# Side-chain preferences of a minibinder against an Arm DNA-binding domain-containing protein

## The starting interface

The starting design was a helical minibinder of 94 residues, modelled with its first and third helices lying against an Arm DNA-binding domain-containing protein from Gammaproteobacteria. None of the binders described here was made or assayed; all structures and binding effects were computed.

Target sequence: MGKLNARKVAALAKDEPRKTADGNDLYFVVPASGEPFWILRFSINGCRPEMTIGSYPELSLADARDAAFTIFLYVNCKLKRLFE

Starting binder sequence: SMLLKLARNLRILARYFKKQIGKMSDKKAKKLAQKELKKLQKVQRKFRKLAKQWNAVEMSGKKDEKKMRRLKKAMKKRADEFQSAANKIIKIMQ

A model of the two together, with the target as the first chain:
């Protein structure tokens, strides 16, 4: 279960610049200028790279979580499980 | 639709790999990774086309279970191919 909800995200999008964790390495970023966006920090080959998933509100909280789950399945070589 | 969202998510992964490959300094390894990236992108496009066909069947309201089973099997194959191509890119970048 993540820490954010749609109401909190909408409020954060209108507030000061900030990086807020949802959980499971998903973050909502409100930059100083431009649209808010989602990033994912993931583990691969002993590194923790950062991936920009997409912009808000184009990607909702639910969309961002779904993308993070797909990436998690890929990292664990389980992508095909989406079709079982 | 959920499968169209999955196609979008695979494209997000492909963009990530394209960016990482662009940062590579080893020209021979970079060229090999770009070849695999082209395969990855082609597989993602095939997956998206299948997801569109699935969505069209859902939107039609018709119960075409045989076609939907065929589409699901084809999309699963594309997902396996995507995983394989992505794993090769990671090994090349190591």
């Amino acid at each position: 279960m993540g820490k954010l909800n749609a109401r909190k995200v909408a409020a954060l999008a209108k507030d000061e610049p900030r990086k807020t964790a949802d959980g499971n390495d998903l973050y909502f970023v409100v930059p100083a200028s431009g649209e808010p966006f989602w990033i994912l920090r993931f583990s691969i080959n002993g590194c923790r790279p950062e991936m920009t998933i997409g912009s808000y509100p184009e990607l909702s909280l639910a969309d961002a979580r779904d993308a993070a789950f797909t990436i998690f399945l890929y990292v664990n070589c389980k992508l095909k499980r989406l079709f079982e | 639709s959920m499968l169209l969202k999955l196609a979008r998510n695979l494209r997000i992964l492909a963009r990530y790999f394209k960016k990482q490959i662009g940062k590579m300094s080893d020209k021979k390894a970079k060229k090999l990774a770009q070849k695999e990236l082209k395969k990855l992108q082609k597989v993602q496009r095939k997956f998206r086309k299948l997801a569109k066909q699935w969505n069209a069947v859902e939107m039609s309201g018709k119960k075409d279970e045989k076609k939907m089973r065929r589409l699901k099997k084809a999309m699963k194959k594309r997902a396996d191919e995507f995983q394989s191509a992505a794993n090769k890119i990671i090994k090349i970048m190591q």

Binder helix 1 ran past target D63, A67, T70, I71 and Y74 and reached the strand residues M51 and I53. Helix 3 extended from target F83 and L79, past Y74, to the loop bearing I44 and N45. Helix 2 contributed F47, which rested against target F83. Each candidate was compared with the current lead, meaning the best design up to that point, and all mutations were in the binder.

## Helix 1 beside target Y74

The first candidate, F17V, replaced a helix 1 phenylalanine that lay against target Y74 with a small, branched side chain. Predicted affinity was about that of the starting design, which remained the current lead. V17 made no lasting contact with the target, and binder A79 lost touch with target L79. The phenylalanine ring had apparently contributed little.

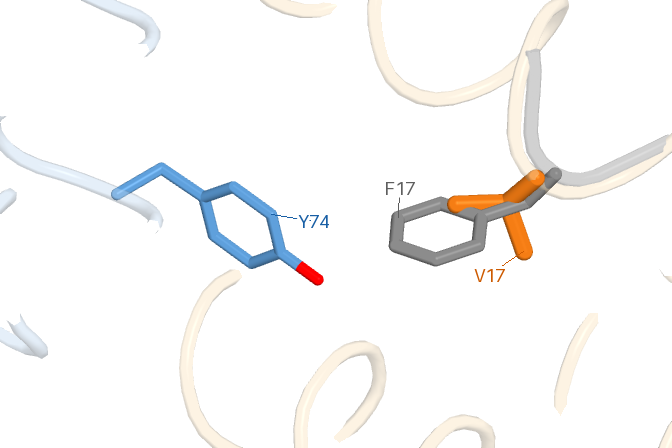
Close-up of F17V beside target Y74, with the old side chain in gray, the new one in orange and the target in blue. Only one of the repeated predictions is pictured each time, with dashes for its possible hydrogen bonds; the discussion ignores those that don't recur across predictions.

F17H exchanged the same ring, next to target Y74, for a smaller, polar one. The predicted call was that binding was sharply up, and this candidate became the current lead. H17 both rested against Y74 and hydrogen-bonded to it, while binder F82 replaced binder Q83 in packing against that tyrosine. Histidine probably suited the site because it could offer a flat face and a polar partner to a residue that is itself both aromatic and polar.

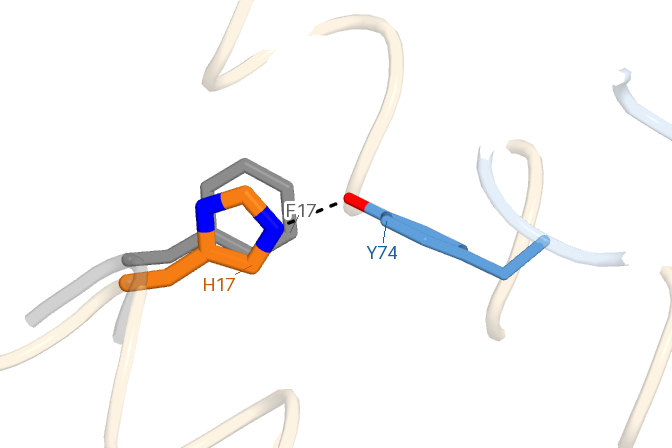
Close-up of F17H with target Y74.

## Polar and nonpolar contacts of helices 1 and 3

R8M removed the charge from a helix 1 arginine that, in the current lead, lay along target D63 and formed a salt bridge with it. The variant was expected to bind far more weakly than the lead. M8 found no stable partner, and binder N9 lost a hydrogen bond to target D66, although binder K5 gained a salt bridge there. A neutral, oily side chain was presumably a poor match for this acidic patch.

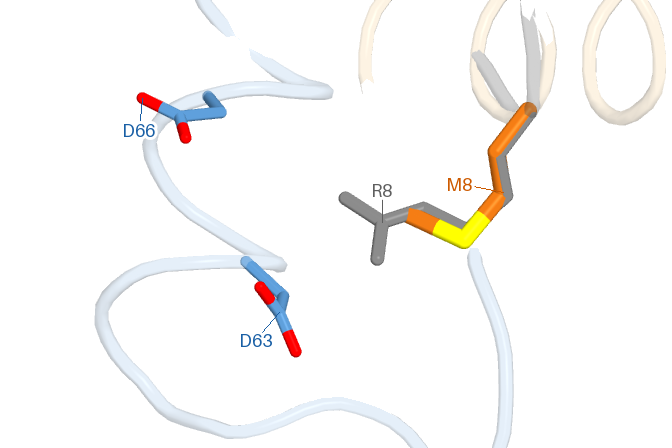
Close-up of R8M with target D63 and D66.

I12M put a longer, more flexible chain in place of the helix 1 isoleucine that touched target I53. Computed affinity fell far below that of the current lead. The variant could not be placed reliably on the target, so its contacts were unknown. One possibility was that the strand surface needed the compact, branched shape of isoleucine as well as its hydrophobicity.

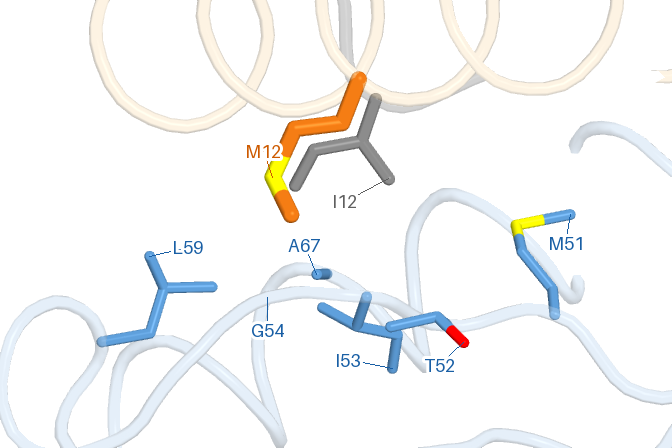
I12M laid onto the earlier design's pose, among target residues including M51, I53, L59 and A67.

On helix 3, Q83W introduced a bulky indole where glutamine had hydrogen-bonded to the backbone of target Y74 and touched C77. Here the prediction put binding steeply down. No dependable bound arrangement emerged. Tryptophan probably could not reproduce the amide's bond to the backbone, and it may also have been too large for the space.

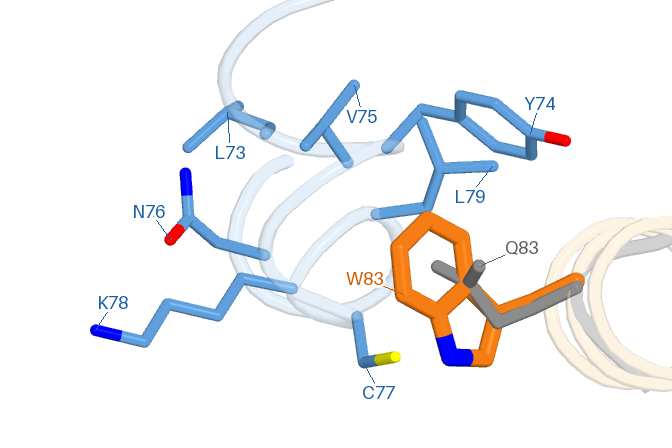
Q83W laid onto the earlier design's pose, beside the target segment from L73 to L79.

N9Q added a methylene to a helix 1 asparagine that hydrogen-bonded to target D66 and T70 and sat against A67 and T70. This variant was predicted to bind much more weakly than the current lead. Its position on the target was uncertain. Since the amide group was preserved, the likely problem was reach: between closely apposed helices, a longer side chain can overshoot its partners.

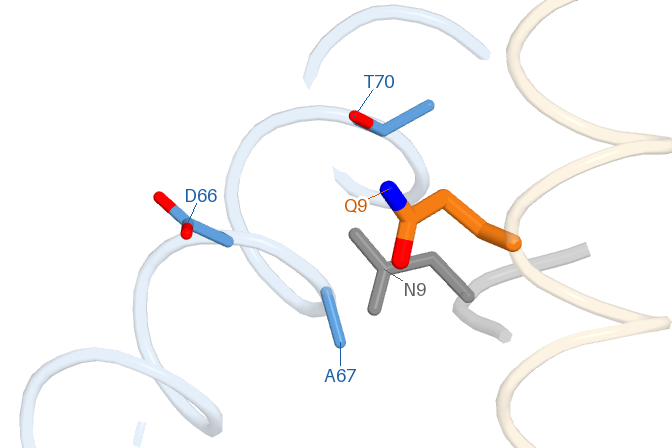
Close-up of N9Q with target D66, A67 and T70.

Y16D substituted a short acid for the helix 1 tyrosine that covered target F42 and M51. Modelled affinity was greatly diminished relative to the current lead. The complex was too uncertain for contacts to be assigned. Aspartate would plausibly have left that nonpolar patch uncovered while bringing a poorly solvated charge next to it.

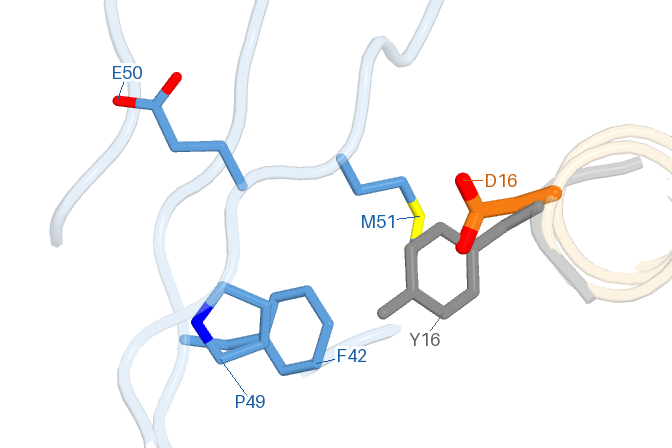
Y16D laid onto the earlier design's pose, near target F42, P49, E50 and M51.

## The surface around target I71 and Y74

L13A cut back a helix 1 leucine that contacted target M51, I71 and Y74. The computed call was that binding was far down. A13 reached only Y74, and losses appeared elsewhere: binder N9 and Q94 gave up their hydrogen bonds to target D66 and N45, respectively, and binder I90 left target I44. An underfilled site here seemed to loosen the wider interface.

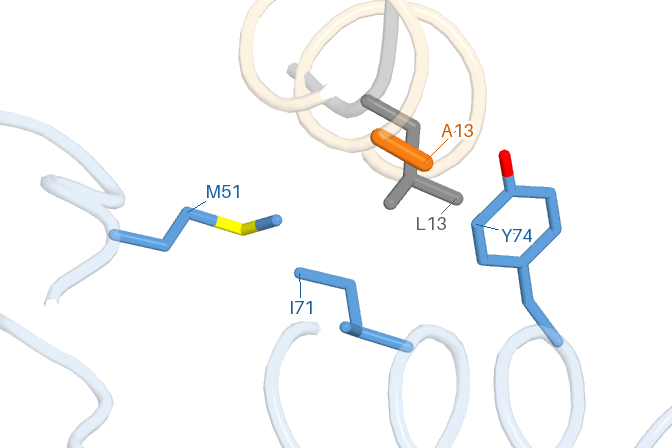
Close-up of L13A with target M51, I71 and Y74.

L13W enlarged the same leucine, amid target M51, I71 and Y74, to a double ring. Much weaker binding than that of the current lead was expected. The variant had no well-defined placement on the target. The indole may have exceeded the available room and held helix 1 away from the surface.

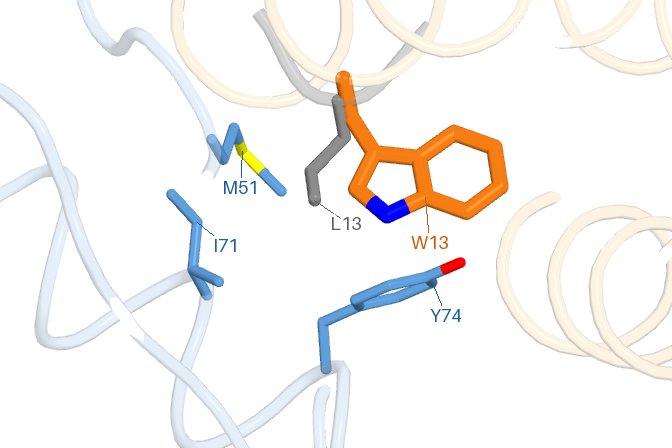
L13W laid onto the earlier design's pose, with target M51, I71 and Y74.

L13I kept the volume of the leucine facing target M51, I71 and Y74 but moved its branch point closer to the backbone. Predicted affinity improved, making L13I + F17H the current lead. I13 held on to I71 and Y74, while neighbouring binder I12 picked up the contact with M51. Taken with the alanine and tryptophan results, this suggested a site for a medium-sized aliphatic group, with branching refining the fit.

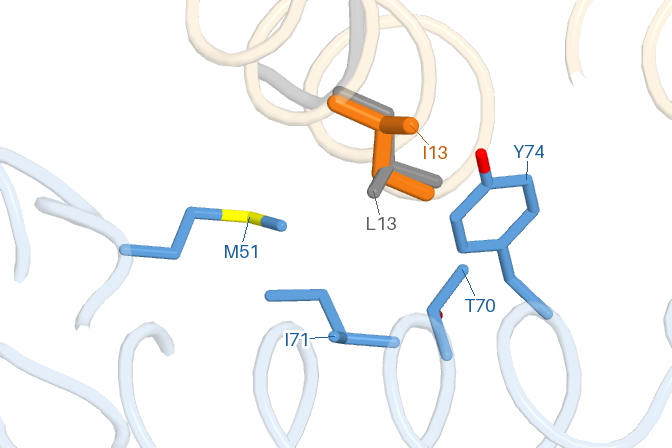
Close-up of L13I with target M51, T70, I71 and Y74.

H17W placed a larger ring where histidine had lain against target Y74 and hydrogen-bonded to it. The prediction had binding down from the current lead. W17 still bonded to Y74 but leaned on target I44 instead, while binder F82 lost Y74 and binder I12 lost target M51. The hydrogen bond alone therefore seemed insufficient, and histidine's advantage probably lay in supplying it from a ring small enough to preserve the surrounding packing.

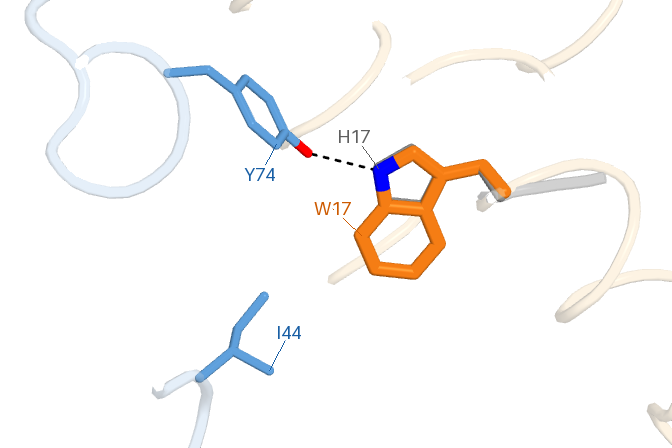
Close-up of H17W with target I44 and Y74.

## The acidic patch and a loop outside the interface

K5R exchanged one positive side chain for another at a helix 1 position that formed a salt bridge with target D63. The variant was expected to bind on par with the current lead and was not carried forward. R5 paired with target D66 instead. The neighbouring aspartates appeared to be roughly equivalent partners for a flexible cation.

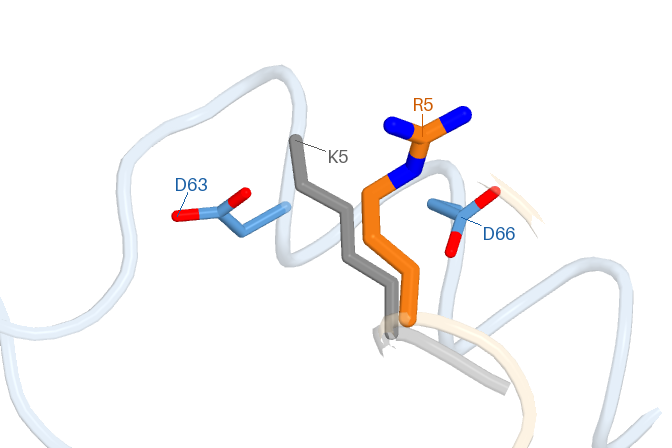
Close-up of K5R with target D63 and D66.

K63G removed the side chain of a binder loop lysine that had no persistent contact with the target. Computed affinity was essentially retained, and the current lead stayed as it was. G63 did not engage the target either, which was consistent with a position outside the interface.

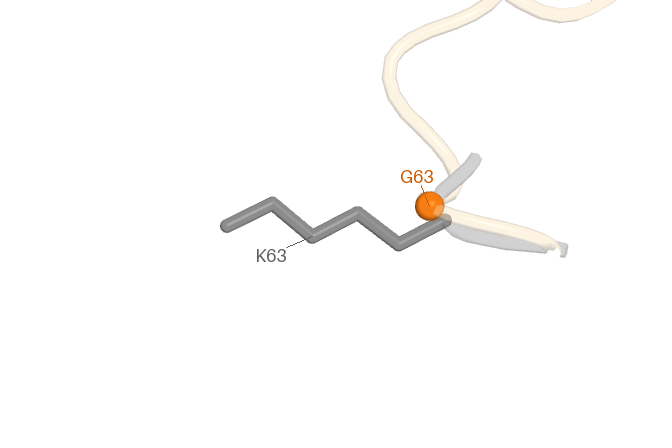
Close-up of K63G, with no target residue near enough to be drawn.

## Target Y74 to F83 and the nearby strand

Q83I placed a branched hydrocarbon at the helix 3 site where glutamine bonded to the backbone of target Y74 and touched C77. The modelled call was that binding was heavily down. I83 settled against target L79, but its side chain could not hydrogen-bond, and binder Q94 lost its hold on target N45. Together with Q83W, this pointed to a need for a polar group able to reach the target backbone.

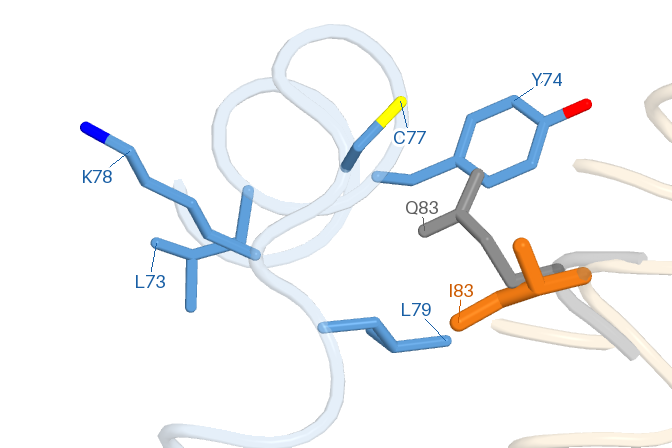
Close-up of Q83I with target L73, Y74, C77, K78 and L79.

L6A shortened a helix 1 leucine that nestled against target T70, L82 and F83. The variant was predicted to bind far more weakly than the current lead. A6 only grazed L82, and although binder L3 came into contact with target F83, binder A79 lost it. A methyl group was probably too small to cover this largely hydrophobic surface.

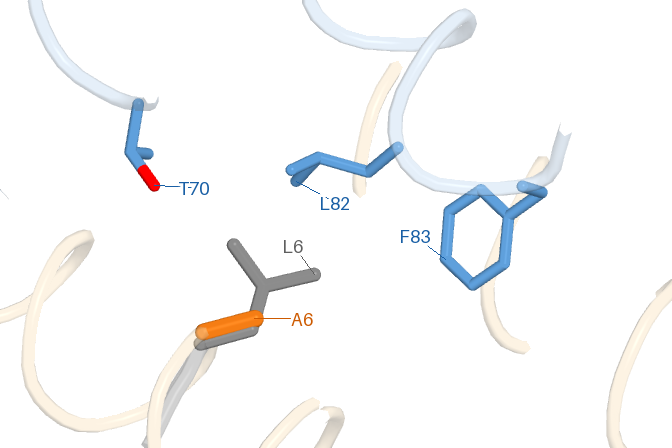
Close-up of L6A with target T70, L82 and F83.

A86G removed the helix 3 methyl group that rested on target Y74. Predicted affinity rose, and L13I + F17H + A86G became the current lead. G86 scarcely met Y74, and binder K72 eased off target F83, but binder Q83 gained hydrogen bonds to the backbone of target K78 and L79. Glycine usually costs a helix some stability, but here the freed space may have let helix 3 settle so that Q83 engaged the backbone more fully.

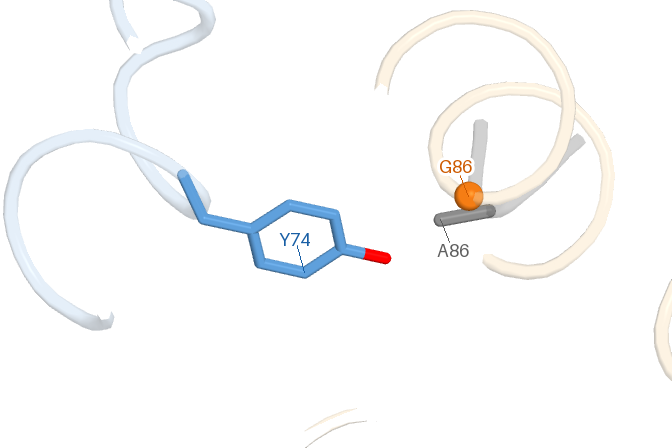
Close-up of A86G with target Y74.

K72L made a helix 3 position hydrophobic where lysine now only brushed target F83. By the prediction, binding was far down from the current lead. L72 made equally marginal contact with F83, and the binder shifted on the target, losing the packing of its R8 against target D63 and of its F82 against target L79. The shift may have been responsible, but the local contacts did not explain it.

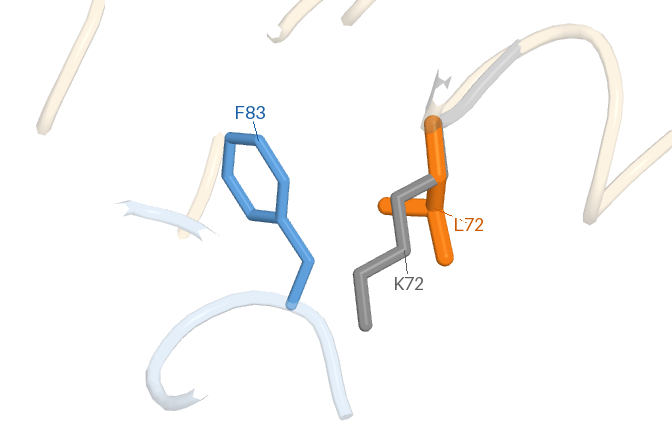
K72L beside target F83, with the old binder laid onto the new pose.

Y16H put a smaller, more polar ring in place of the helix 1 tyrosine lying on target F42 and M51. This variant was expected to show much weaker binding than the current lead. H16 lost F42 and merely skimmed target E50 and M51. Binder K5 also lost its salt bridge to target D63, and binder F82 and I90 parted from target L79 and I44. As with aspartate, the likely cause was too little nonpolar surface to span the patch.

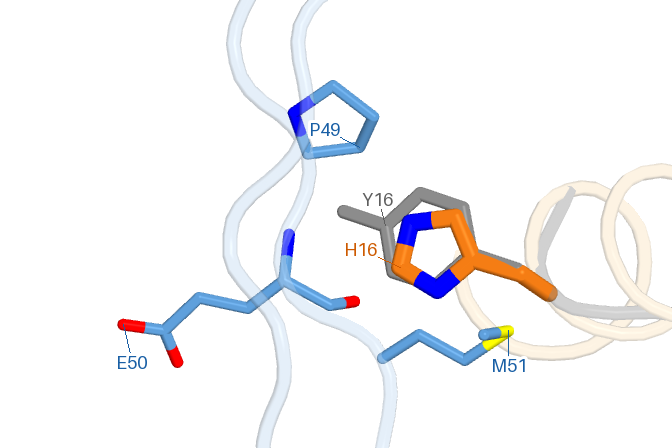
Y16H near target P49, E50 and M51, with the old binder laid onto the new pose.

L6W enlarged the helix 1 leucine that met target T70, L82 and F83. Modelled affinity stayed about level with that of the current lead, and the mutation was not kept. W6 retained L82 and F83 but not T70. Binder K72 regained target F83, binder A79 moved from F83 to target L79, and binder Q83 also packed against L79. In light of L6A, the site seemed to need hydrophobic bulk without rewarding more than leucine supplied.

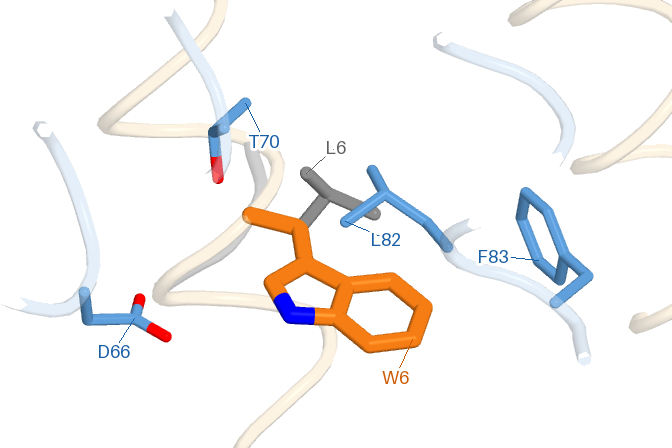
Close-up of L6W with target D66, T70, L82 and F83.

## The interface as a whole

The best design overall was L13I + F17H + A86G. It was predicted to bind far more strongly than the starting design, and its interface was modelled with confidence.

Final binder sequence: SMLLKLARNLRIIARYHKKQIGKMSDKKAKKLAQKELKKLQKVQRKFRKLAKQWNAVEMSGKKDEKKMRRLKKAMKKRADEFQSAGNKIIKIMQ

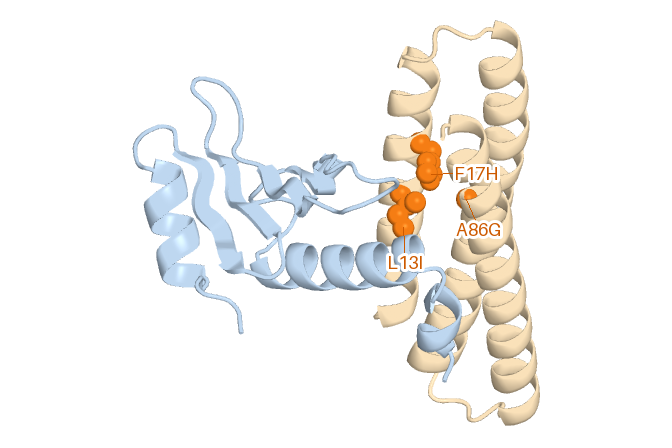
The whole final complex, with the target in pale blue, the binder in pale orange and the side chains that differ from the start as orange spheres.

The predictions favored a binder whose first helix presented nonpolar side chains of well-matched size. These were leucine or tryptophan at position 6 for target L82 and F83, isoleucine at 12 for target I53, isoleucine at 13 for target I71 and Y74, and tyrosine at 16 for target F42 and M51. Around target Y74, they preferred histidine at binder position 17, which combined packing with a hydrogen bond, and glutamine at 83, whose bonding to the target backbone was more extensive with glycine at 86. On the acidic side, they favored arginine at 8 for target D63 and the short amide of asparagine at 9 for target D66 and T70. Binder position 5 accepted either lysine or arginine, and loop position 63 tolerated glycine.

The same predictions argued against alanine at binder positions 6 and 13, smaller polar residues at 16, tryptophan at 13, 17 and 83, and longer chains at 9 and 12. They also disfavored hydrophobic replacements at 8, 72 and 83. Added hydrophobicity was thus not enough in itself: the modelled target preferred close-fitting side chains on its nonpolar patches and polar partners of suitable length for its aspartates, its Y74 side chain and its exposed backbone.